Biochemist: The target is a DUF4360 domain-containing protein from Nannocystis: MLSIHTFLKAQAALLGLLASLGAPDREGDEPFDAGDSGAEPELESEPLEAKPPKGFAIESVTVGGSGCPNDSDVTVEKKRFRAVYHTMVLKNPQGPALQSTHCVVSLSLRIPEGWQFAPAEVGIRTSADLADRITARVTSKYFFAGDPLSVTLKREFRGKYDDEEVHFEKIPEDSLVWSPCGEPTIFAFNASLQLNATKNEDGNGEVRVKAQRISRWRWRKC

The starting minibinder is: DVAEPYIQLSANEKSVDDIVQRGRDFLKEQGIENASLELLSAEPTDDPGIVKFTARLVFDPDGDTDAPEDLFDFLTRESLASQLQ

Folding the sequences together gives this model.
Amino acid sequence: MLSIHTFLKAQAALLGLLASLGAPDREGDEPFDAGDSGAEPELESEPLEAKPPKGFAIESVTVGGSGCPNDSDVTVEKKRFRAVYHTMVLKNPQGPALQSTHCVVSLSLRIPEGWQFAPAEVGIRTSADLADRITARVTSKYFFAGDPLSVTLKREFRGKYDDEEVHFEKIPEDSLVWSPCGEPTIFAFNASLQLNATKNEDGNGEVRVKAQRISRWRWRKC
Amino acid sequence: DVAEPYIQLSANEKSVDDIVQRGRDFLKEQGIENASLELLSAEPTDDPGIVKFTARLVFDPDGDTDAPEDLFDFLTRESLASQLQ
């Protein structure tokens, strides 16, 4: 009896790939739901990643930035590590031809002794509506205060362009950025926008960050 | 056309002037010579010893268009680190 189990798995993976190409499931199955008042069915059907160890807490949230000057400018869902942005937008020609703004959401974390936390998959929902020769850039960063390492995502948009995107990035295991071992820390979501209309100053341009989150995370003993 | 984005961050109140000066030094070290950073205000927060400050970046957009993003990141990190005390 041959047990060429490994050999047959490689062939089955190729067939599974072809089937996947032809079957769109729901495009927004992940889960930057812009959130209306009545429903977050995708959020409720989404399992939390690993359960936090005993003693973990999110003790406070702060919001700041020229793109979110008031606390009400961001809705923060602490349990989901999710931020919904209400004012993170740049518009042309309603402002200077080159515009930039930023927003920081900070979570004060209590990390139990002997444990570390790391984001493992991050995501961002953006929209851009750009006339020809107008460009936009969206940068998001995730990091712990005092640590120079971060997870960074950049997306650039070039006019003519009009769409909304949800982008998720899985962080390779060897690239995870871990919290300090068993110490209180501050975890930050940092988003910034640029709108560059210097080559078409009269053209319409808009770029927006709608939401940002950690969609998967890890806990480990240290 | 001059771009004037502003920065708004929370920091240890005793560190704000140093953080803003380190922001100016950062711009110089990056070779961004036609830029200025000005502290506009610092307001108390509910956390004792933590203020929310506002600063304005003025820079020449014909220069390095990455300057606002790089400065946002730098000042955010310095501001959050100042709160770990």

Structural biologist: Every structure and effect on binding here is a computational prediction, not a measurement.

Biochemist: Suppose the binder carries D1N, E69V and Q83N. Does it bind more poorly?

Structural biologist: Yes, far more poorly, by prediction. In binder helix 2, Val69 loses glutamate's salt bridge to target Arg137 and hydrogen bond to target Thr139. That seems the likeliest cause, since the other swaps remove no evident favorable contact.

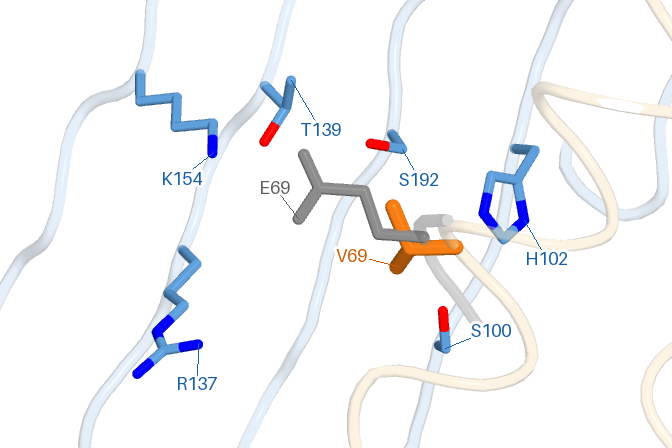
E69V near target Arg137 and Thr139, with the old side chain gray, the new orange and target residues blue. Here and below, any dashes link polar atoms that lie close in one sampled model; a bond that most other predictions lack is treated as absent in the text.

Biochemist: Does the Q8K, T76A mutant bind less or more avidly than our template, the starting design?

Structural biologist: More avidly in the model, so it becomes the template. Lys8 in binder strand 1 keeps the backbone pairing with target Gly65. Ala76 in helix 2 only grazes target Val104, where threonine rested, while binder Leu9 now reaches that valine. Either swap could be responsible.

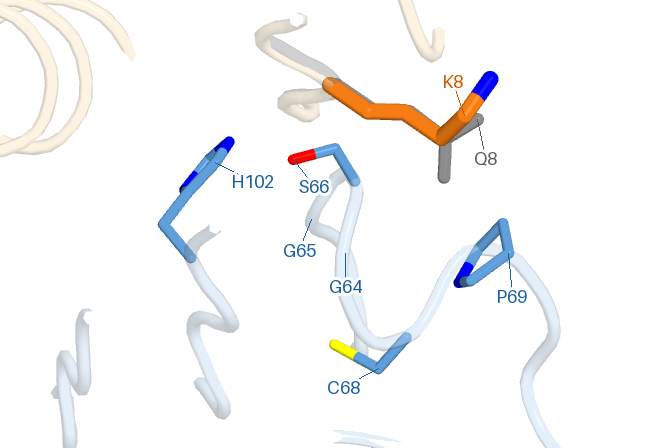
Q8K beside target Gly65, Pro69 and His102.

Biochemist: So if I introduce I7E and L80E, does binding go down?

Structural biologist: Yes, predicted binding drops sharply, with no reliable placement of the binder. Its Leu80 lay against target Phe143, Ala145 and Ile186, a nonpolar patch that probably disfavors charge. Binder Ile7 made little contact, but its replacement could also matter.

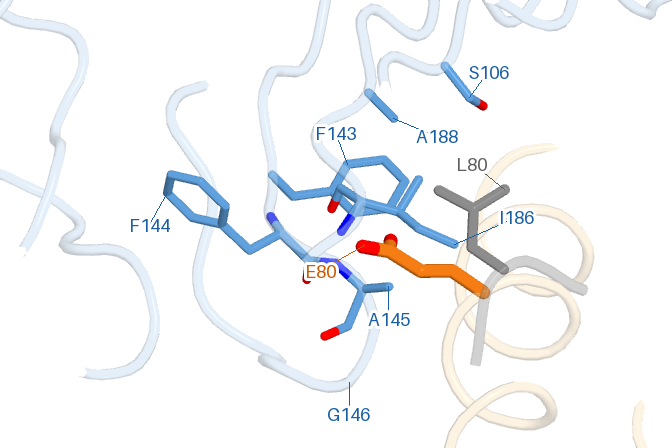
L80E, laid onto the earlier pose, near target Phe143, Ala145 and Ile186.

Biochemist: Following D47E, D66E and L80I, how does the binder compare with the template?

Structural biologist: It is predicted to bind worse. Glu47 merely brushes the target, Glu66 keeps the salt bridge to target Arg137, and Ile80 covers leucine's patch. Strand 1 loses contacts with target His102, but no single swap clearly explains that.

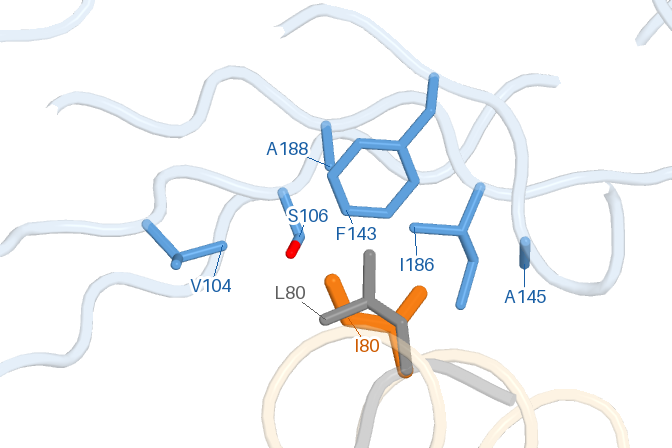
L80I beside target Phe143, Ala145 and Ile186.

Biochemist: Suppose P61Y and R77W are present. Is this a poorer binder?

Structural biologist: Yes, a far poorer one in the prediction, which settles on no dependable arrangement. Binder Pro61 touched target Leu98, while Arg77 hydrogen-bonded to target Ser150 and the backbone of Asp147 and Pro148. Tryptophan probably cannot reproduce that network, though either swap may be disruptive.

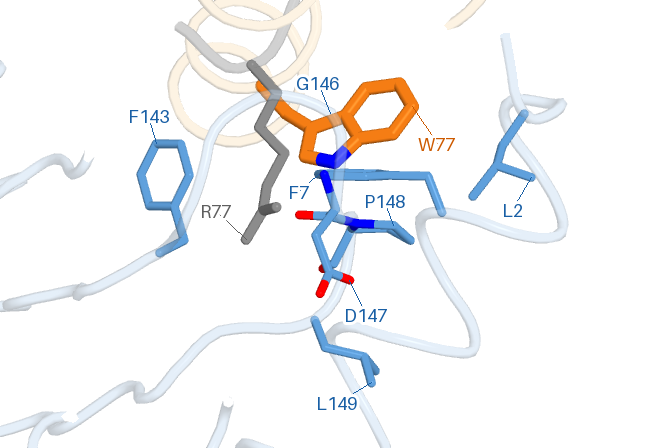
R77W near target Phe143, Asp147 and Pro148.

Biochemist: Does D73Q alone bind less or more avidly?

Structural biologist: Much less avidly, as computed. Gln73 in helix 2 still lies against target Lys141 but loses aspartate's salt bridge, suggesting that the negative charge matters in this template.

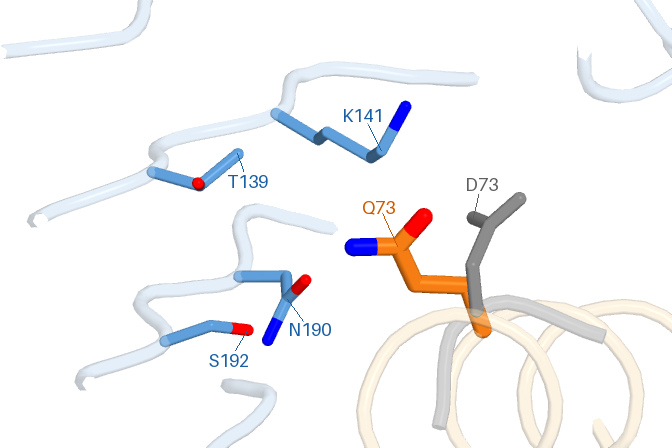
D73Q beside target Lys141.

Biochemist: If I introduce K8I, does binding go down?

Structural biologist: No, predicted binding rises, and this becomes the template. Binder Ile8 retains the backbone bonds and the packing against target Gly65 and Pro69, and adds Ser66. Its branched, nonpolar side chain favors strand geometry, which may support the pairing.

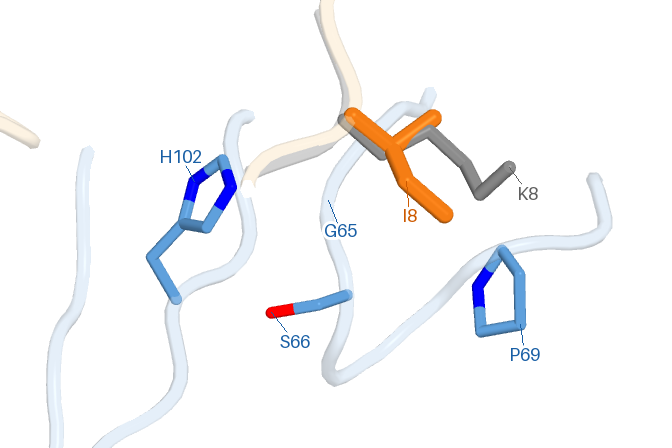
K8I beside target Gly65, Ser66 and Pro69.

Biochemist: Following P5N, S10H and A81R, how does binding compare?

Structural biologist: It is predicted to be better, and all three carry forward. Asn5 replaces proline's packing with a hydrogen bond to the backbone of target Ser100. His10 and Arg81 rest against target Thr62 and Gly146, respectively, which their shorter predecessors scarcely reached. Their contributions cannot be separated.

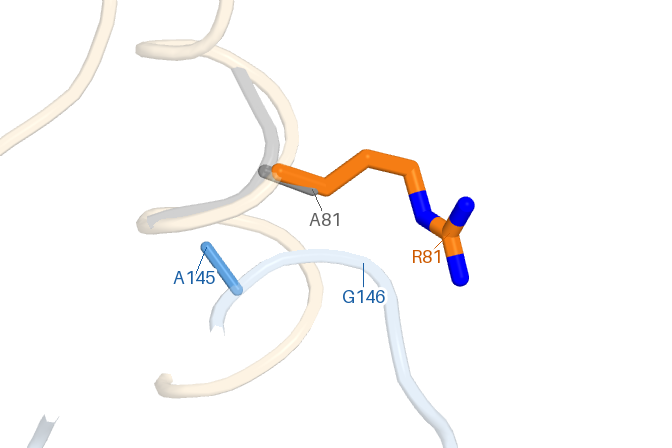
A81R beside target Ala145 and Gly146.

Biochemist: Suppose we add I7F, T65P and L80A. Does binding suffer?

Structural biologist: No, it is modelled as about the same, so the template stays. Phe7 gains packing against target His102, and Pro65 preserves the loop's contacts with target Leu98 and Gln194. Ala80 keeps only target Ala145 from its patch.

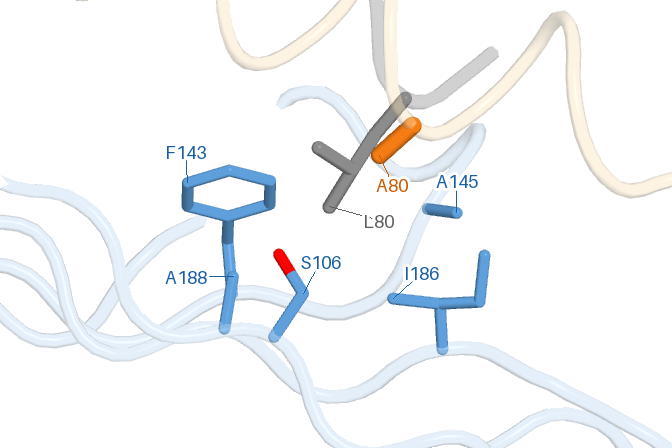
L80A near target Phe143, Ala145 and Ile186.

Biochemist: Is the D73W, A76M mutant less or more avid?

Structural biologist: Less avid, by prediction. Trp73 adds target Phe143 and Ser150, and Met76 presses against target Val104, Phe143 and Asn190. However, strand 1 loses contacts with target His102. Crowding or the missing negative charge could outweigh the extra packing.

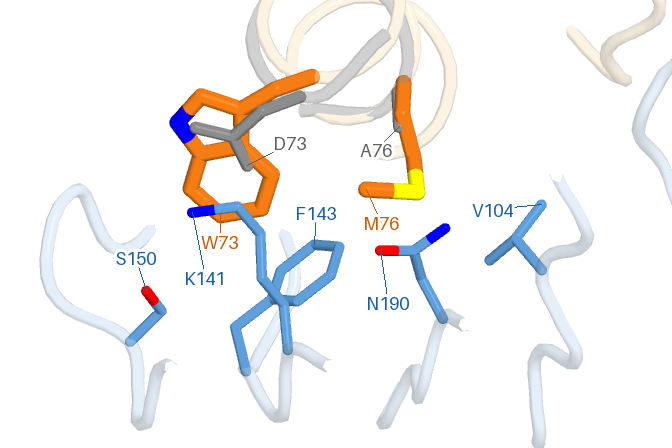
D73W and A76M near target Val104, Lys141 and Phe143.

Biochemist: So with T65W and P68T, does binding go down?

Structural biologist: Yes, it drops in the model. Trp65 extends from target Leu98 onto Gln99 and Ser100, but Thr68 barely reaches that serine, where proline sat. The binder shifts and strand 1 loses contacts, perhaps to accommodate the large ring.

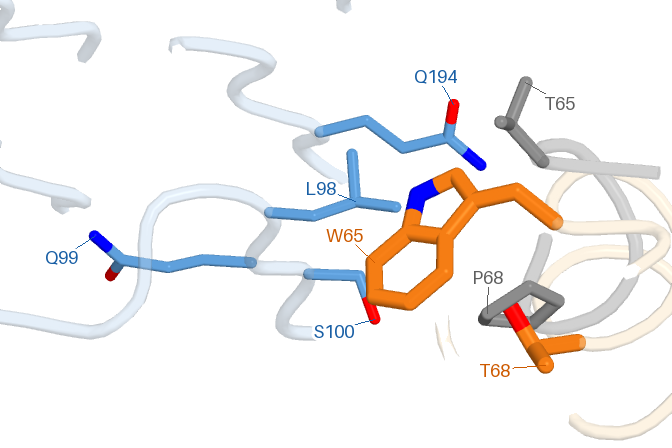
T65W and P68T near target Leu98, Gln99 and Ser100.

Biochemist: Following I8Q and A76L, how does the mutant compare?

Structural biologist: It is expected to bind worse. Gln8 still pairs with target Gly65 but loses Ser66 and His102. Leu76 packs against target Val104 and Phe143, which alanine only skimmed. Again a larger residue at 76 accompanies a decline, without being isolated as its cause.

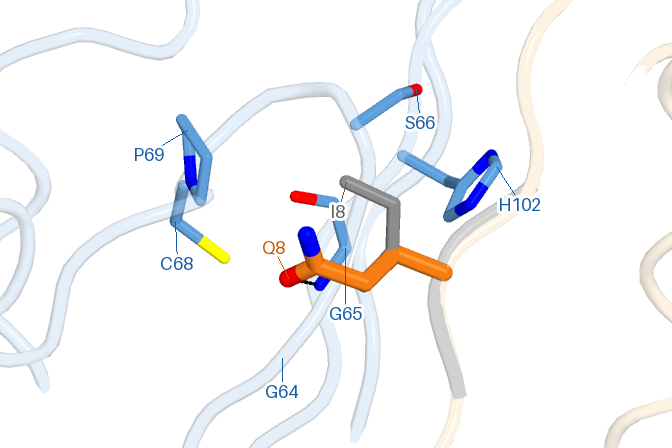
I8Q beside target Gly65, Ser66 and His102.

Biochemist: Suppose Y6M and T65I are present. Is the binder poorer?

Structural biologist: No, it is predicted to be about as good, and the template stands. Met6 and Ile65 keep their hydrogen bonds to target Ser66 and Gln194. These use the binder's backbone, which probably explains the tolerance.

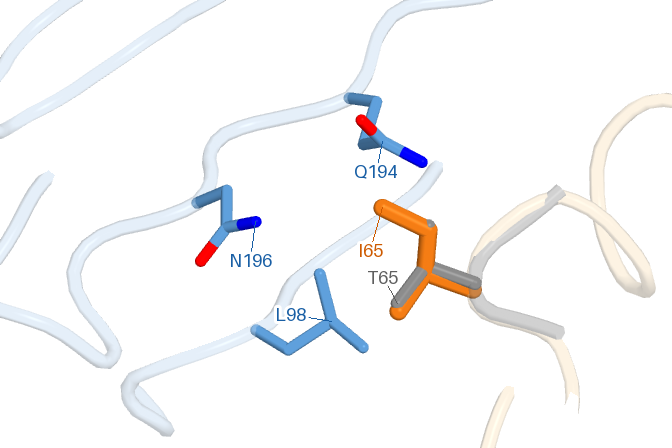
T65I beside target Leu98 and Gln194.

Biochemist: Does L80A by itself bind less or more avidly?

Structural biologist: About equally, as computed, so Leu80 stays. Alanine gives up target Phe143 and Ile186 while retaining Ala145, suggesting that fully covering this patch is unnecessary.

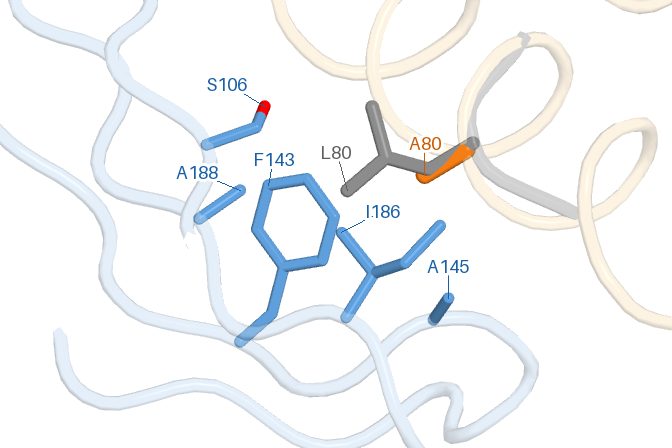
L80A beside target Phe143, Ala145 and Ile186.

Biochemist: If I introduce P68Y, F72R and L84Y, does binding fall?

Structural biologist: Yes, predicted binding falls steeply, leaving no trustworthy docking. Binder Pro68 and Phe72 sat on the target strand around Ser100, and Leu84 against target Ala145. Added bulk or charge may spoil that fit, but the culprit is unclear.

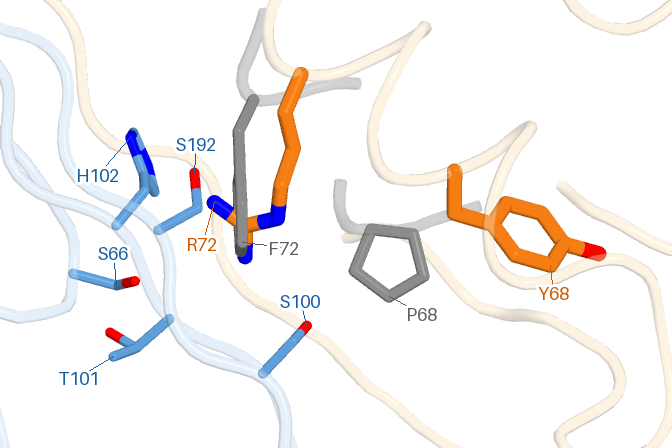
F72R and P68Y near target Ser100, Thr101 and His102.

Biochemist: Following F59L, E69Q and F72A, how does binding compare?

Structural biologist: It is comparable in the model, so the template is unchanged. Leu59 loses a marginal contact with target Leu98, and Ala72 keeps only target His102. Gln69 loses salt bridges to target Arg137 and Lys154 but still hydrogen-bonds to Thr139. Valine lost that bond, so polarity may matter more here than charge.

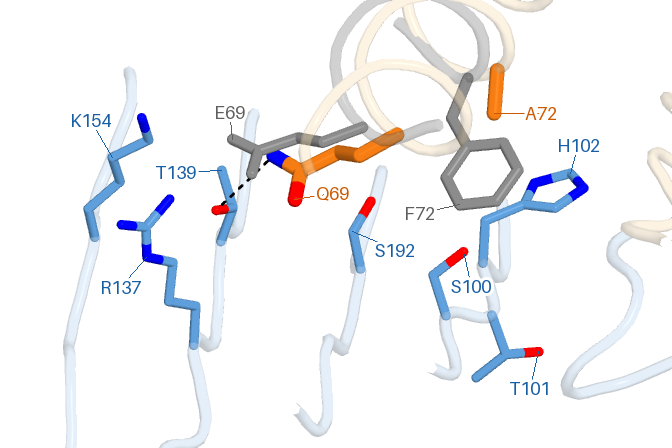
E69Q and F72A near target His102, Arg137 and Thr139.

Biochemist: Which design is best overall?

Structural biologist: The one carrying P5N, Q8I, S10H, T76A and A81R. It has a confidently modelled interface and is predicted to bind far better than the start: DVAENYIILHANEKSVDDIVQRGRDFLKEQGIENASLELLSAEPTDDPGIVKFTARLVFDPDGDTDAPEDLFDFLARESLRSQLQ

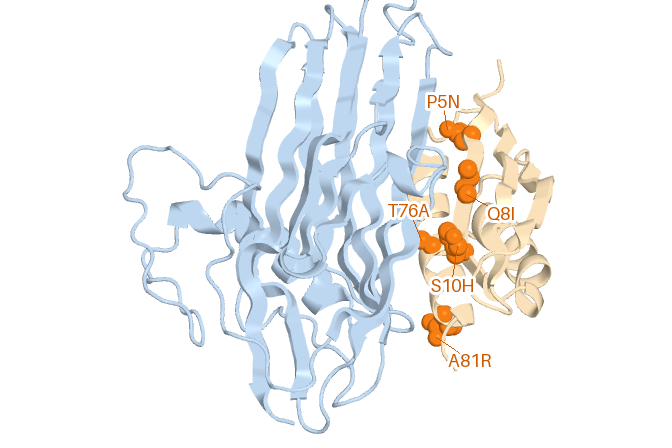
The final complex, with the target pale blue, the binder pale orange and changed side chains as orange spheres.

Biochemist: What does this target want from a binder?

Structural biologist: The predictions favor a strand paired with target Gly65, with isoleucine the preferred residue tried at binder position 8. Binder Asn5, His10 and Arg81 are favored as a group. Positions 6 and 65 bond through their backbones and allow some variation.

Along helix 2, they favor a hydrogen-bonding residue at 69 for target Thr139, aspartate at 73 beside target Lys141, and probably a small residue at 76 and arginine at 77. Position 80 accepts leucine or alanine, and 72 appears to accept phenylalanine or alanine.

They argue against neutralizing binder Asp73. More tentatively, because those swaps come in combinations, they disfavor charge at 72 or 80 and bulky replacements at 65, 68 or 76, even when these add contacts.